The target is a CdiI immunity protein domain-containing protein from Methylobacterium, or possibly one domain of it: MKPSPEFEKFGIRFIQDLDTVASNDEEIYNFVLKHFLGEERVRLRDFIDHALREASDSELLQLWGSVDADIYFPTAADLRAMLTGARDRL

The starting binder is a nanobody: QVQLVETGGGLVQAGGSLRLSCATSGFFFLFSIGGWYRQAPGKERELVASITSGGTPEYADSVKGRFTISRDNAKNTISLEMNSLKPDDTAVYYCNIKLRTKRGRENWGQGTQVTVSS

Computed backbone of the complex, before any changes:
């Protein structure tokens, strides 16, 4: 599964020093999602929902590995929890 | 300003049980790995147990089957249930939170003393 442009933009927001701009999970999502407006927001939500429904665990981990994010997830369950949290806020 | 507070330490006889708790403020459960470490006098700090956001635990061989790590996302806590305690378990126990990044900051509590008498 190839990342959409919006998913690539989303991945870049997961910077090395998230703890300097956020103090909890909710503030991380605010930081990561704040620039997704209008159609971009809808396209990001739809891509994440599609990935959660259609990608295998291996495909999902490969998808995340393909974007330029500084945060890693050791298991697909961890990644699915993060992506579900993002989708539900979009 | 992430803060970690360990509680639940104390003196217990061999074979006894304790539950340690780590309360956090400003905590990143989805983006970090939580864990418990211990340090006995004259020894290096060692990993006891860790747990991911998905709830997958890992244990040091010396505590497998006796200790259980858990987390409660609603209460922002990480707990360590310690059963069948041995004198060799005597140490200061530390809670730790680590962001899952290359340069992630470690957040340590002040530690809680566990003493197991024979």
């Amino acid at each position: 599964m190839k990342p959409s442009p919006e998913f690539e933009k989303f991945g870049i927001r997961f910077i090395q020093d998230l703890d300097t701009v956020a103090s909890n999970d909710e503030e991380i999502y605010n930081f990561v999602l704040k620039h997704f407006l209008g159609e971009e927001r809808v396209r990001l939500r739809d891509f994440i929902d599609h990935a959660l429904r259609e990608a295998s665990d291996s495909e999902l981990l490969q998808l995340w590995g393909s974007v330029d994010a500084d945060i890693y997830f050791p298991t697909a369950a961890d990644l699915r929890a993060m992506l579900t949290g993002a989708r539900d806020r979009l | 300003q992430v803060q970690l507070v360990e509680t639940g330490g104390g003196l217990v006889q061999a074979g006894g049980s304790l539950r340690l708790s780590c309360a956090t403020s400003g905590f990143f459960f989805l983006f970090s790995i939580g864990g418990w470490y211990r340090q006995a006098p004259g020894k290096e700090r060692e990993l006891v147990a860790s747990i991911t956001s998905g709830g997958t635990p890992e244990y040091a061989d010396s505590v497998k089957g006796r200790f259980t790590i858990s987390r409660d996302n609603a209460k922002n806590t990480i707990s360590l249930e310690m059963n069948s305690l041995k004198p060799d378990d005597t140490a200061v126990y530390y809670c730790n939170i680590k962001l899952r990044t290359k340069r992630g900051r470690e957040n340590w509590g002040q530690g809680t003393q566990v003493t197991v008498s024979s």

Residues are numbered sequentially along each chain, without an antibody numbering scheme. The site spans target residues 15 to 29 and 70 to 82, where acidic groups such as Asp19, Asp25 and Asp78 lie among nonpolar ones such as Ile28, Ile71 and Phe73. The nanobody meets it with its three binding loops, CDR1, CDR2 and CDR3. All structures and binding effects here are computed, and would need experiments to confirm them. Each candidate is built on, and compared with, the best design so far, called the template.

What does L99F+K102L, in CDR3, do? Predicted affinity stays about level, and the template stands. Binder Leu99 rests against target Asp19, while the larger Phe99 also reaches Leu18, Ile28 and Ile71. Binder position 102 only grazes the target with either side chain. The ring finds nonpolar neighbours, yet the pair brings no clear gain.

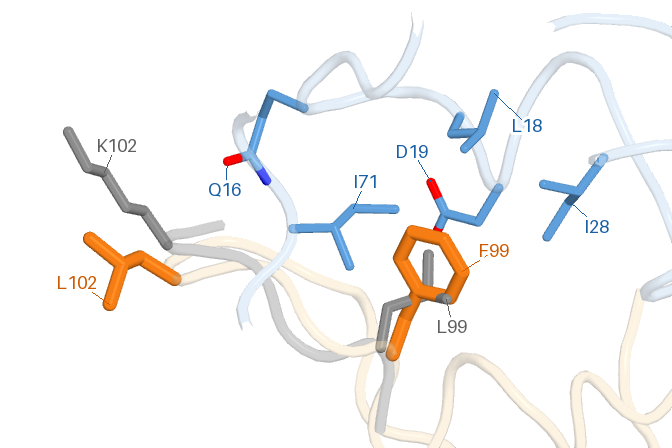
L99F+K102L near target Gln16, Leu18, Asp19, Ile28 and Ile71, with old side chains gray, new ones orange and target residues blue. In every panel, a dashed line is a polar contact in that particular model; the text counts only contacts that most of the models share.

How does R100N, also in CDR3, fare? It is predicted to bind more tightly and becomes the template. Binder Arg100 lies against target Tyr72 and Pro74, with a hydrogen bond from its main chain to that of Tyr72. Asn100 gives up Pro74 but keeps that bond and adds another from its side chain to the Tyr72 backbone. A short amide probably suits this exposed backbone better than a long, flexible arginine.

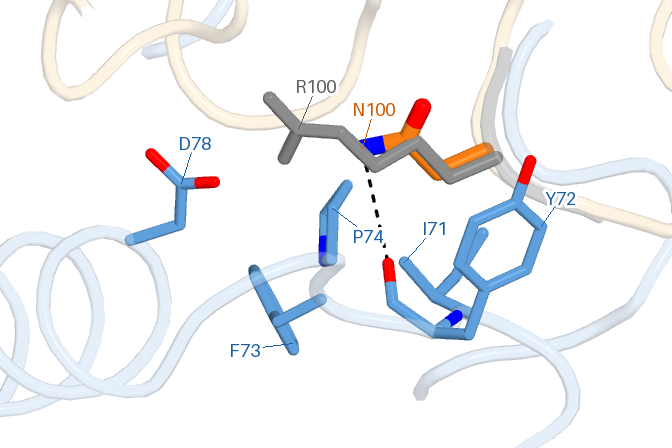
R100N beside target Tyr72, Phe73 and Pro74.

What about F27L+F31I in CDR1, together with R105M in CDR3? Predicted binding hardly moves, so none is kept. Binder Leu27 gains a backbone hydrogen bond with target Asp25. Binder Ile31 trades the ring's contacts with target Phe14, Asp25, Phe73 and Met82 for Leu18 and Ile71, keeping Ile28. Uncharged Met105 loses the binder's salt bridge to target Asp19. Gains and losses may cancel.

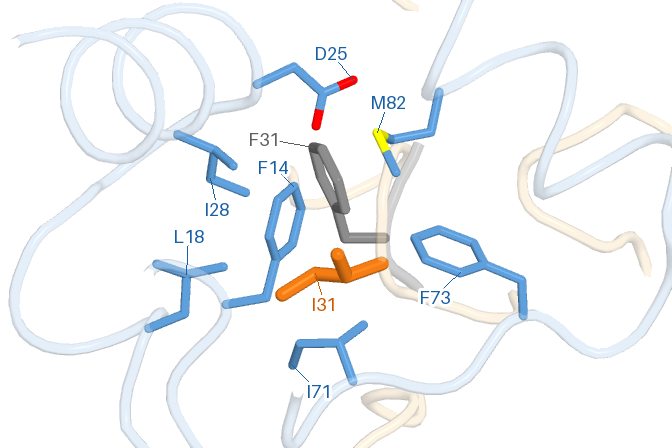
F31I among target Phe14, Leu18, Ile28, Ile71, Phe73 and Met82.

Does R103T, in CDR3, make a difference? It is expected to bind about as well, and the template is unchanged. Like the arginine, binder Thr103 touches target Gln16, and it adds a hydrogen bond there. Binder Thr101 loses its own bond to Gln16, however, so one partner seems simply to replace another.

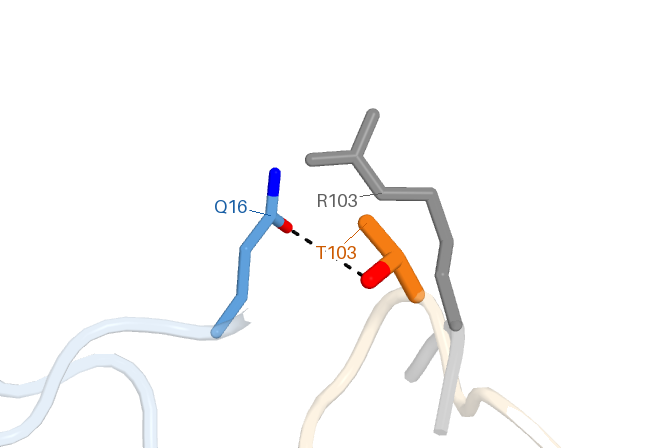
R103T next to target Gln16.

What if two leucines turn polar, with L30N+L99Q in CDR1 and CDR3? Predicted affinity is similar, and the leucines stay. Binder Asn30 hydrogen-bonds to target Asp25 but loses the leucine's packing against Asp25 and Tyr29, while binder Gln99 loses packing against target Asp19 and Ile71. A new salt bridge from binder Lys102 to target Asp70 may help compensate.

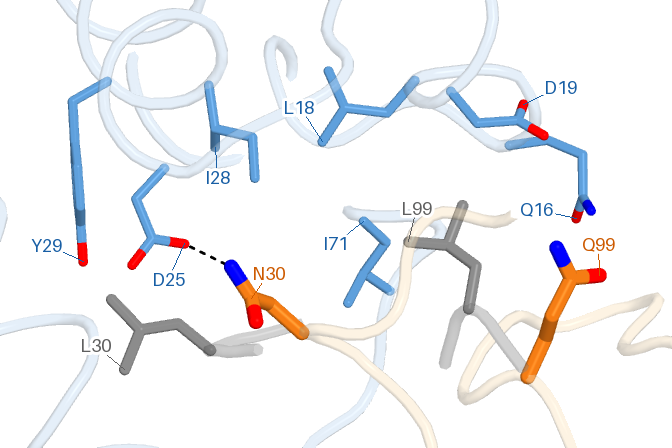
L30N+L99Q with target Asp19, Asp25, Tyr29 and Ile71.

What comes of G26V, at the start of CDR1? This mutation is predicted to impair binding and is dropped. Binder Gly26 only brushes target Ser23, whereas Val26 packs against Asn24. Nearby, binder Phe28 loses target Ala22 and binder Phe31 loses target Asp25. Although CDR3 gains polar contacts, branched valine may restrict a loop shape that glycine allows.

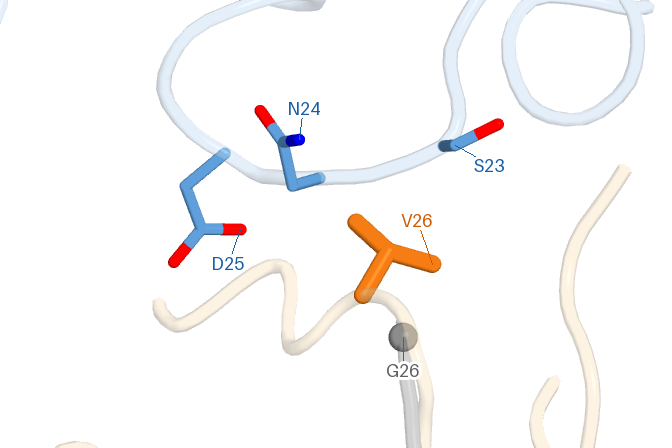
G26V beside target Ser23, Asn24 and Asp25.

How does F28S+G54A, in CDR1 and CDR2, compare? No clear change in binding is predicted, and the template holds. Binder Ser28 gives up the ring's contacts with target Asp19, Ala22 and Ser23, keeps Asn24 and Ile28, and hydrogen-bonds to Asp25. Binder Ala54 retains the backbone bond to target Asp78 and adds packing against Ala77 and Asp78.

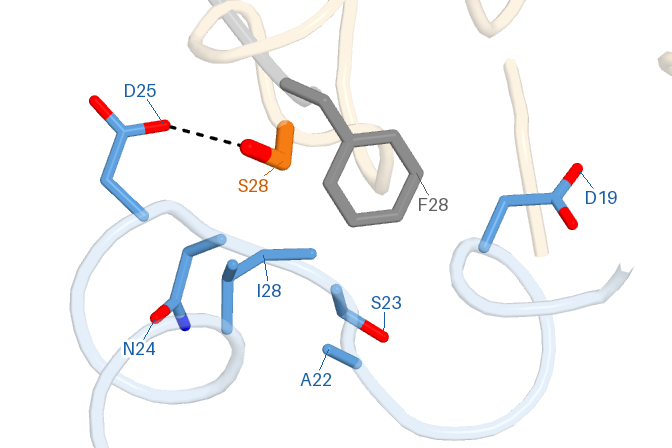
F28S with target Asp19, Ala22, Ser23, Asn24, Asp25 and Ile28.

And when the pairing is F28S+L99F? This candidate is expected to be a stronger binder, and both mutations carry forward. Binder Ser28 again bonds to target Asp25, and binder Phe31 gains target Leu18 and Ile71 while losing Asp25. Binder Phe99 keeps target Asp19 but loses the leucine's contact with Ile71. The CDR1 changes also appear in the previous candidate, so the contacts do not explain the gain, and neither mutation can be credited alone.

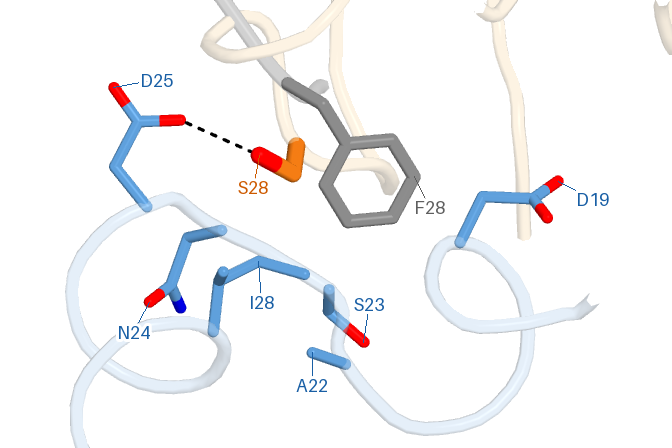
F28S near target Asp19, Asn24, Asp25 and Ile28.

What happens with T101S+R103T in CDR3? Predicted affinity is little changed, and neither is adopted. Binder Ser101 loses the threonine's packing against target Ile71 and bonds to the backbone of Gln16 in place of its side chain. Binder Thr103 still touches target Gln16 but lacks the salt bridge that arginine makes to Asp17 in this template, which therefore seems dispensable.

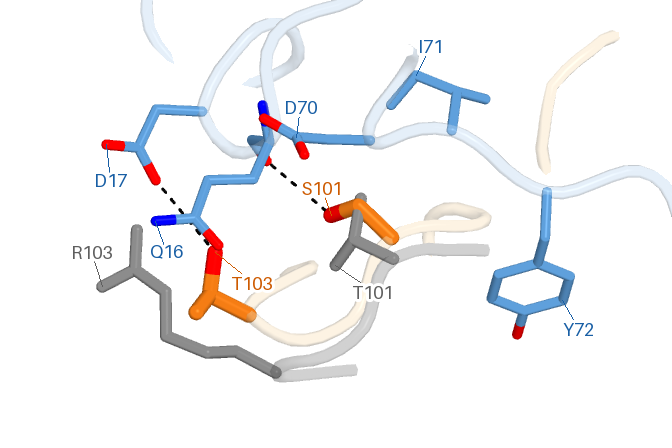
T101S+R103T with target Gln16, Asp17 and Ile71.

Where does S53Y+T101L+R105N, spanning CDR2 and CDR3, lead? It is predicted to bind more weakly and is set aside. Binder Tyr53 reaches target Ala81, where serine only skims Asp78. Binder Leu101 packs against target Asp19 and Ile71 but has no hydroxyl to bond with Gln16. Binder Asn105 replaces salt bridges to target Asp17 and Asp19 with a hydrogen bond to Asp19. The lost polar pairings are plausible causes, though none is isolated.

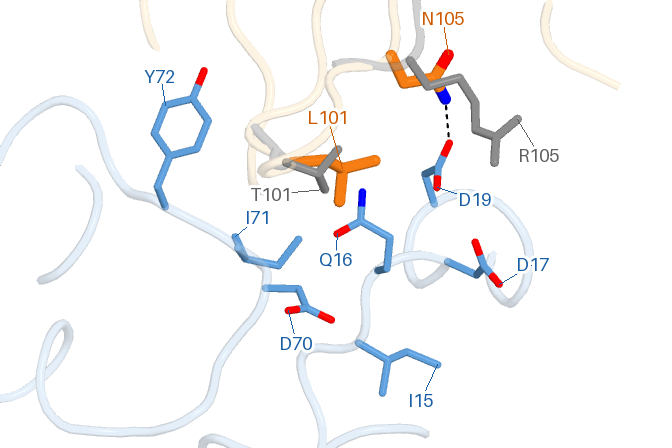
T101L+R105N near target Gln16, Asp17, Asp19 and Ile71.

What of S28Q+T56Y+R103T, with a mutation in each loop? Predicted affinity decreases, so the template remains. Binder Gln28 spreads onto target Asp19 and Ser23 and bonds to the Ala22 backbone, giving up serine's bond to Asp25. Binder Tyr56 packs against target Thr75 and Ala77, where threonine makes only glancing contact. Binder Thr103 swaps the salt bridge to target Asp17 for a bond to Gln16. Since R103T looks neutral in earlier candidates, suspicion falls on the two larger side chains.

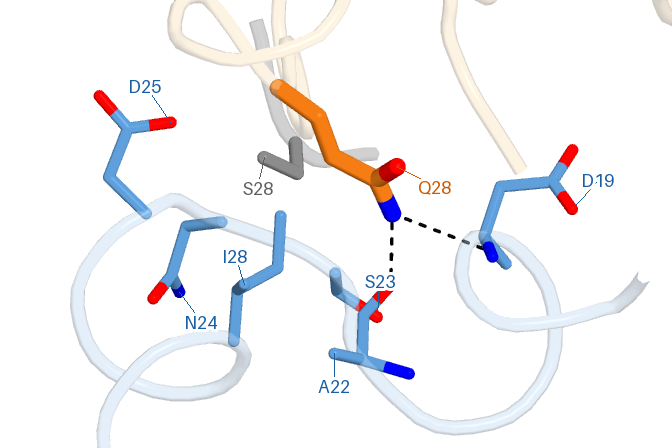
S28Q with target Asp19, Ala22, Ser23, Asn24 and Asp25.

How does G26L+I33V in CDR1, plus T101E in CDR3, turn out? It is predicted to bind worse and is not kept. Binder Leu26 reaches target Asp19, but the shorter Val33 loses target Pro74, and binder Ser28 and Leu30 also lose packing. Binder Glu101 keeps the bond to target Gln16 and adds one to the Asp17 backbone, yet brings negative charge close to Asp17 and Asp19. Repulsion and a disturbed CDR1 could both contribute.

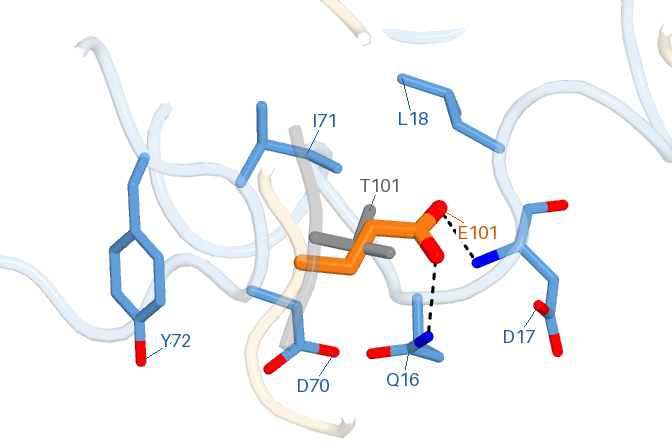
T101E beside target Gln16, Asp17 and Ile71.

What does T101S do by itself? Binding is predicted to be much the same, and threonine stays. Binder Ser101 hydrogen-bonds to both the side chain and backbone of target Gln16, but loses the threonine's packing against Gln16 and Ile71. It looks like an even trade, with the hydroxyl serving in either residue.

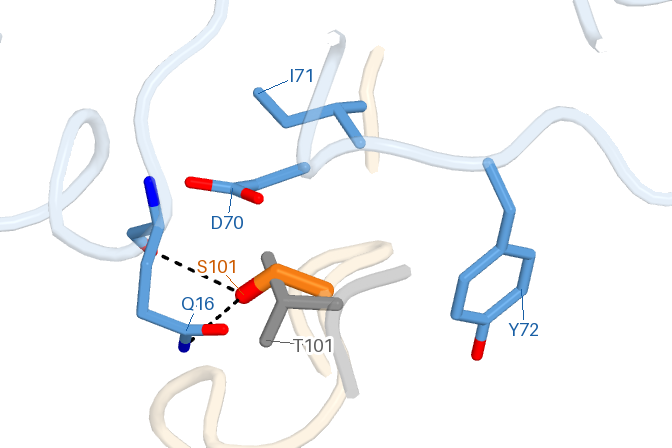
T101S with target Gln16, Asp70, Ile71 and Tyr72.

And if CDR1 changes too, in F29P+F31L+T101S? Predicted affinity increases, making this the template. Binder Pro29 has no backbone NH and loses the bond to target Asp25. Binder Leu31 keeps target Ile28, Ile71 and Phe73 but lets go of Phe14, Leu18 and Met82, while binder Ser101 again bonds to target Gln16. Because T101S alone is neutral, the CDR1 pair is probably involved. Proline may stiffen the loop, but the contacts offer no clear explanation.

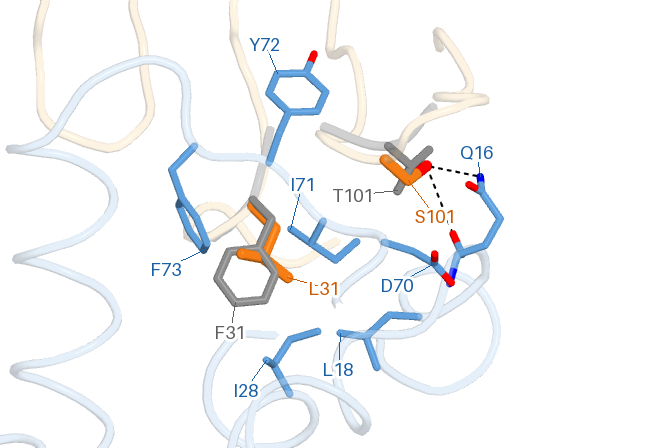
F31L+T101S with target Gln16, Ile28, Ile71 and Phe73.

What follows from G26F in CDR1 with F99W+N100S in CDR3? The candidate is expected to be a far weaker binder and is discarded. It has no reliable modelled placement on the target, so its contacts cannot be read. In the template, binder Phe99 fits against target Leu18, Asp19 and Ile71, and binder Asn100 pairs with target Tyr72. Tryptophan might crowd that space, serine might loosen the pairing, or losing binder Gly26 might distort CDR1.

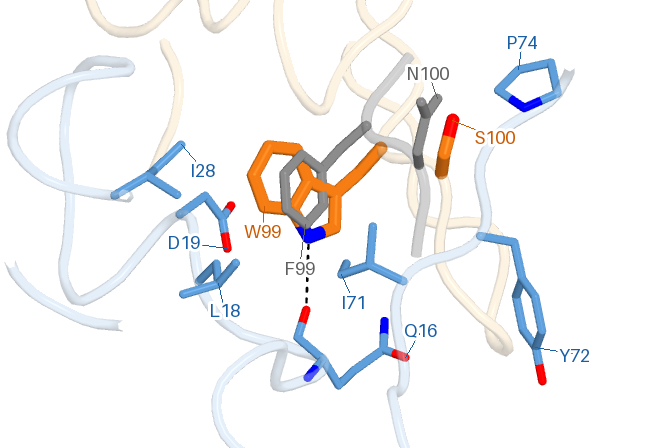
F99W+N100S with target Leu18, Asp19, Ile71 and Tyr72.

How does G26K+G55T+K102I, touching all three loops, perform? It is predicted to bind more weakly, and the template stays. Binder Lys26 packs against target Ser23, while position 55 remains marginal as threonine. Binder Ile102 makes backbone hydrogen bonds to target Gln16 and Asp70, which lysine only grazes. Meanwhile, binder Ser28 loses target Ile28, and binder Ser101 loses its bond to the target Gln16 backbone. The result fits a preference for Gly26 without isolating it.

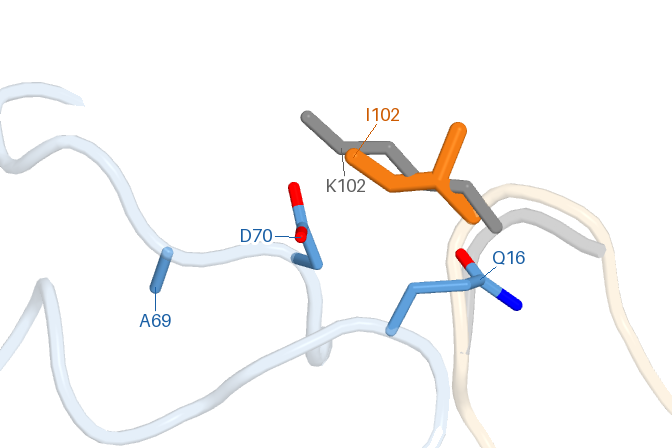
K102I beside target Gln16, Ala69 and Asp70.

What is the effect of G54A+R103D, in CDR2 and CDR3? The pair is predicted to improve binding and carries forward. Binder Ala54 adds packing against target Ala77 and Asp78, and binder Ser53 gains a backbone bond to Asp78. Binder Asp103 largely loses arginine's hold on target Gln16, while binder Arg105 gains a salt bridge to target Asp17. A snugger CDR2 is a plausible cause, but G54A also appears in an earlier neutral pair, so the credit stays shared.

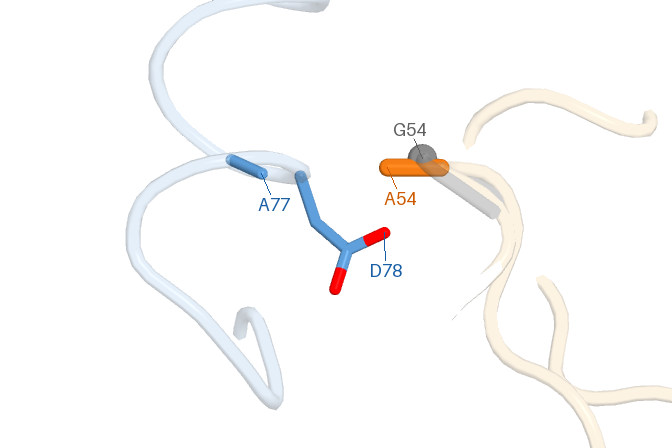
G54A against target Ala77 and Asp78.

What about S53A in CDR2 with K102R+D103T in CDR3? Predicted binding is about the same, and the template is retained. Binder Ala53 loses serine's side-chain bond to target Asp78 but keeps the backbone one. Binder Arg102 stays as peripheral as lysine, and binder Thr103 regains packing and a hydrogen bond with target Gln16. These exchanges may offset one another.

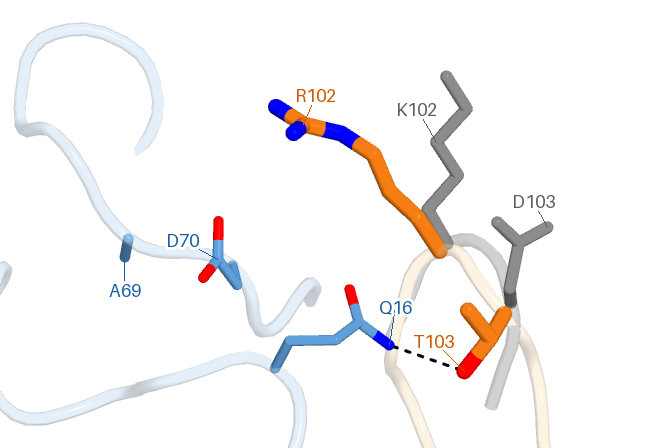
K102R+D103T near target Gln16, Ala69 and Asp70.

The best design carries F28S+F29P+F31L+G54A+L99F+R100N+T101S+R103D. It has a confidently modelled interface and is predicted to bind far better than the starting nanobody: QVQLVETGGGLVQAGGSLRLSCATSGFSPLLSIGGWYRQAPGKERELVASITSAGTPEYADSVKGRFTISRDNAKNTISLEMNSLKPDDTAVYYCNIKFNSKDGRENWGQGTQVTVSS

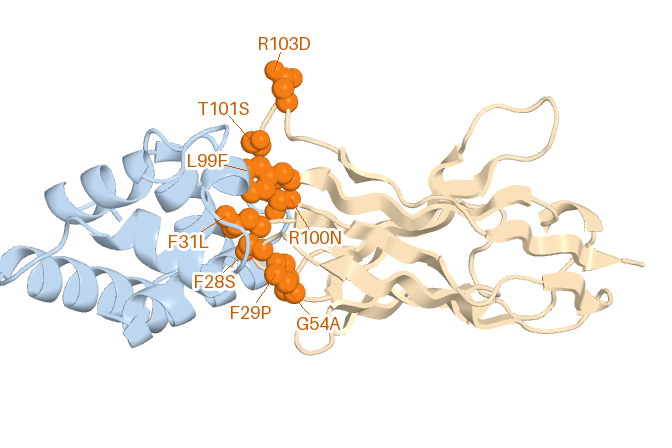
The final complex, with the target pale blue, the binder pale orange and side chains that differ from the start as orange spheres.

So what does this target want? The predictions favor nonpolar side chains on its greasy patches: binder Leu30 against target Tyr29 and Met82, Leu31 against Ile28, Ile71 and Phe73, Ile33 against Tyr72 and Pro74, and Phe99 against Leu18 and Ile71. Around these they favor compact polar groups: binder Ser28 bonding to target Asp25, Asn100 pairing with the Tyr72 backbone, and serine or threonine at 101 bonding to Gln16. Binder Thr52, Ser53 and Ala54 hold target Asp78, and binder Arg105 supplies positive charge for target Asp17 and Asp19. Binder Pro29 accompanies a predicted gain, and positions 102 and 103 appear tolerant.

The predictions argue against replacing binder Gly26. More tentatively, because these mutations come only in groups, they disfavor an acidic or purely nonpolar side chain at binder position 101, tyrosine at 53 or 56, and tryptophan at 99. Added contacts alone are a poor guide, since several candidates gain them while their predicted affinity falls.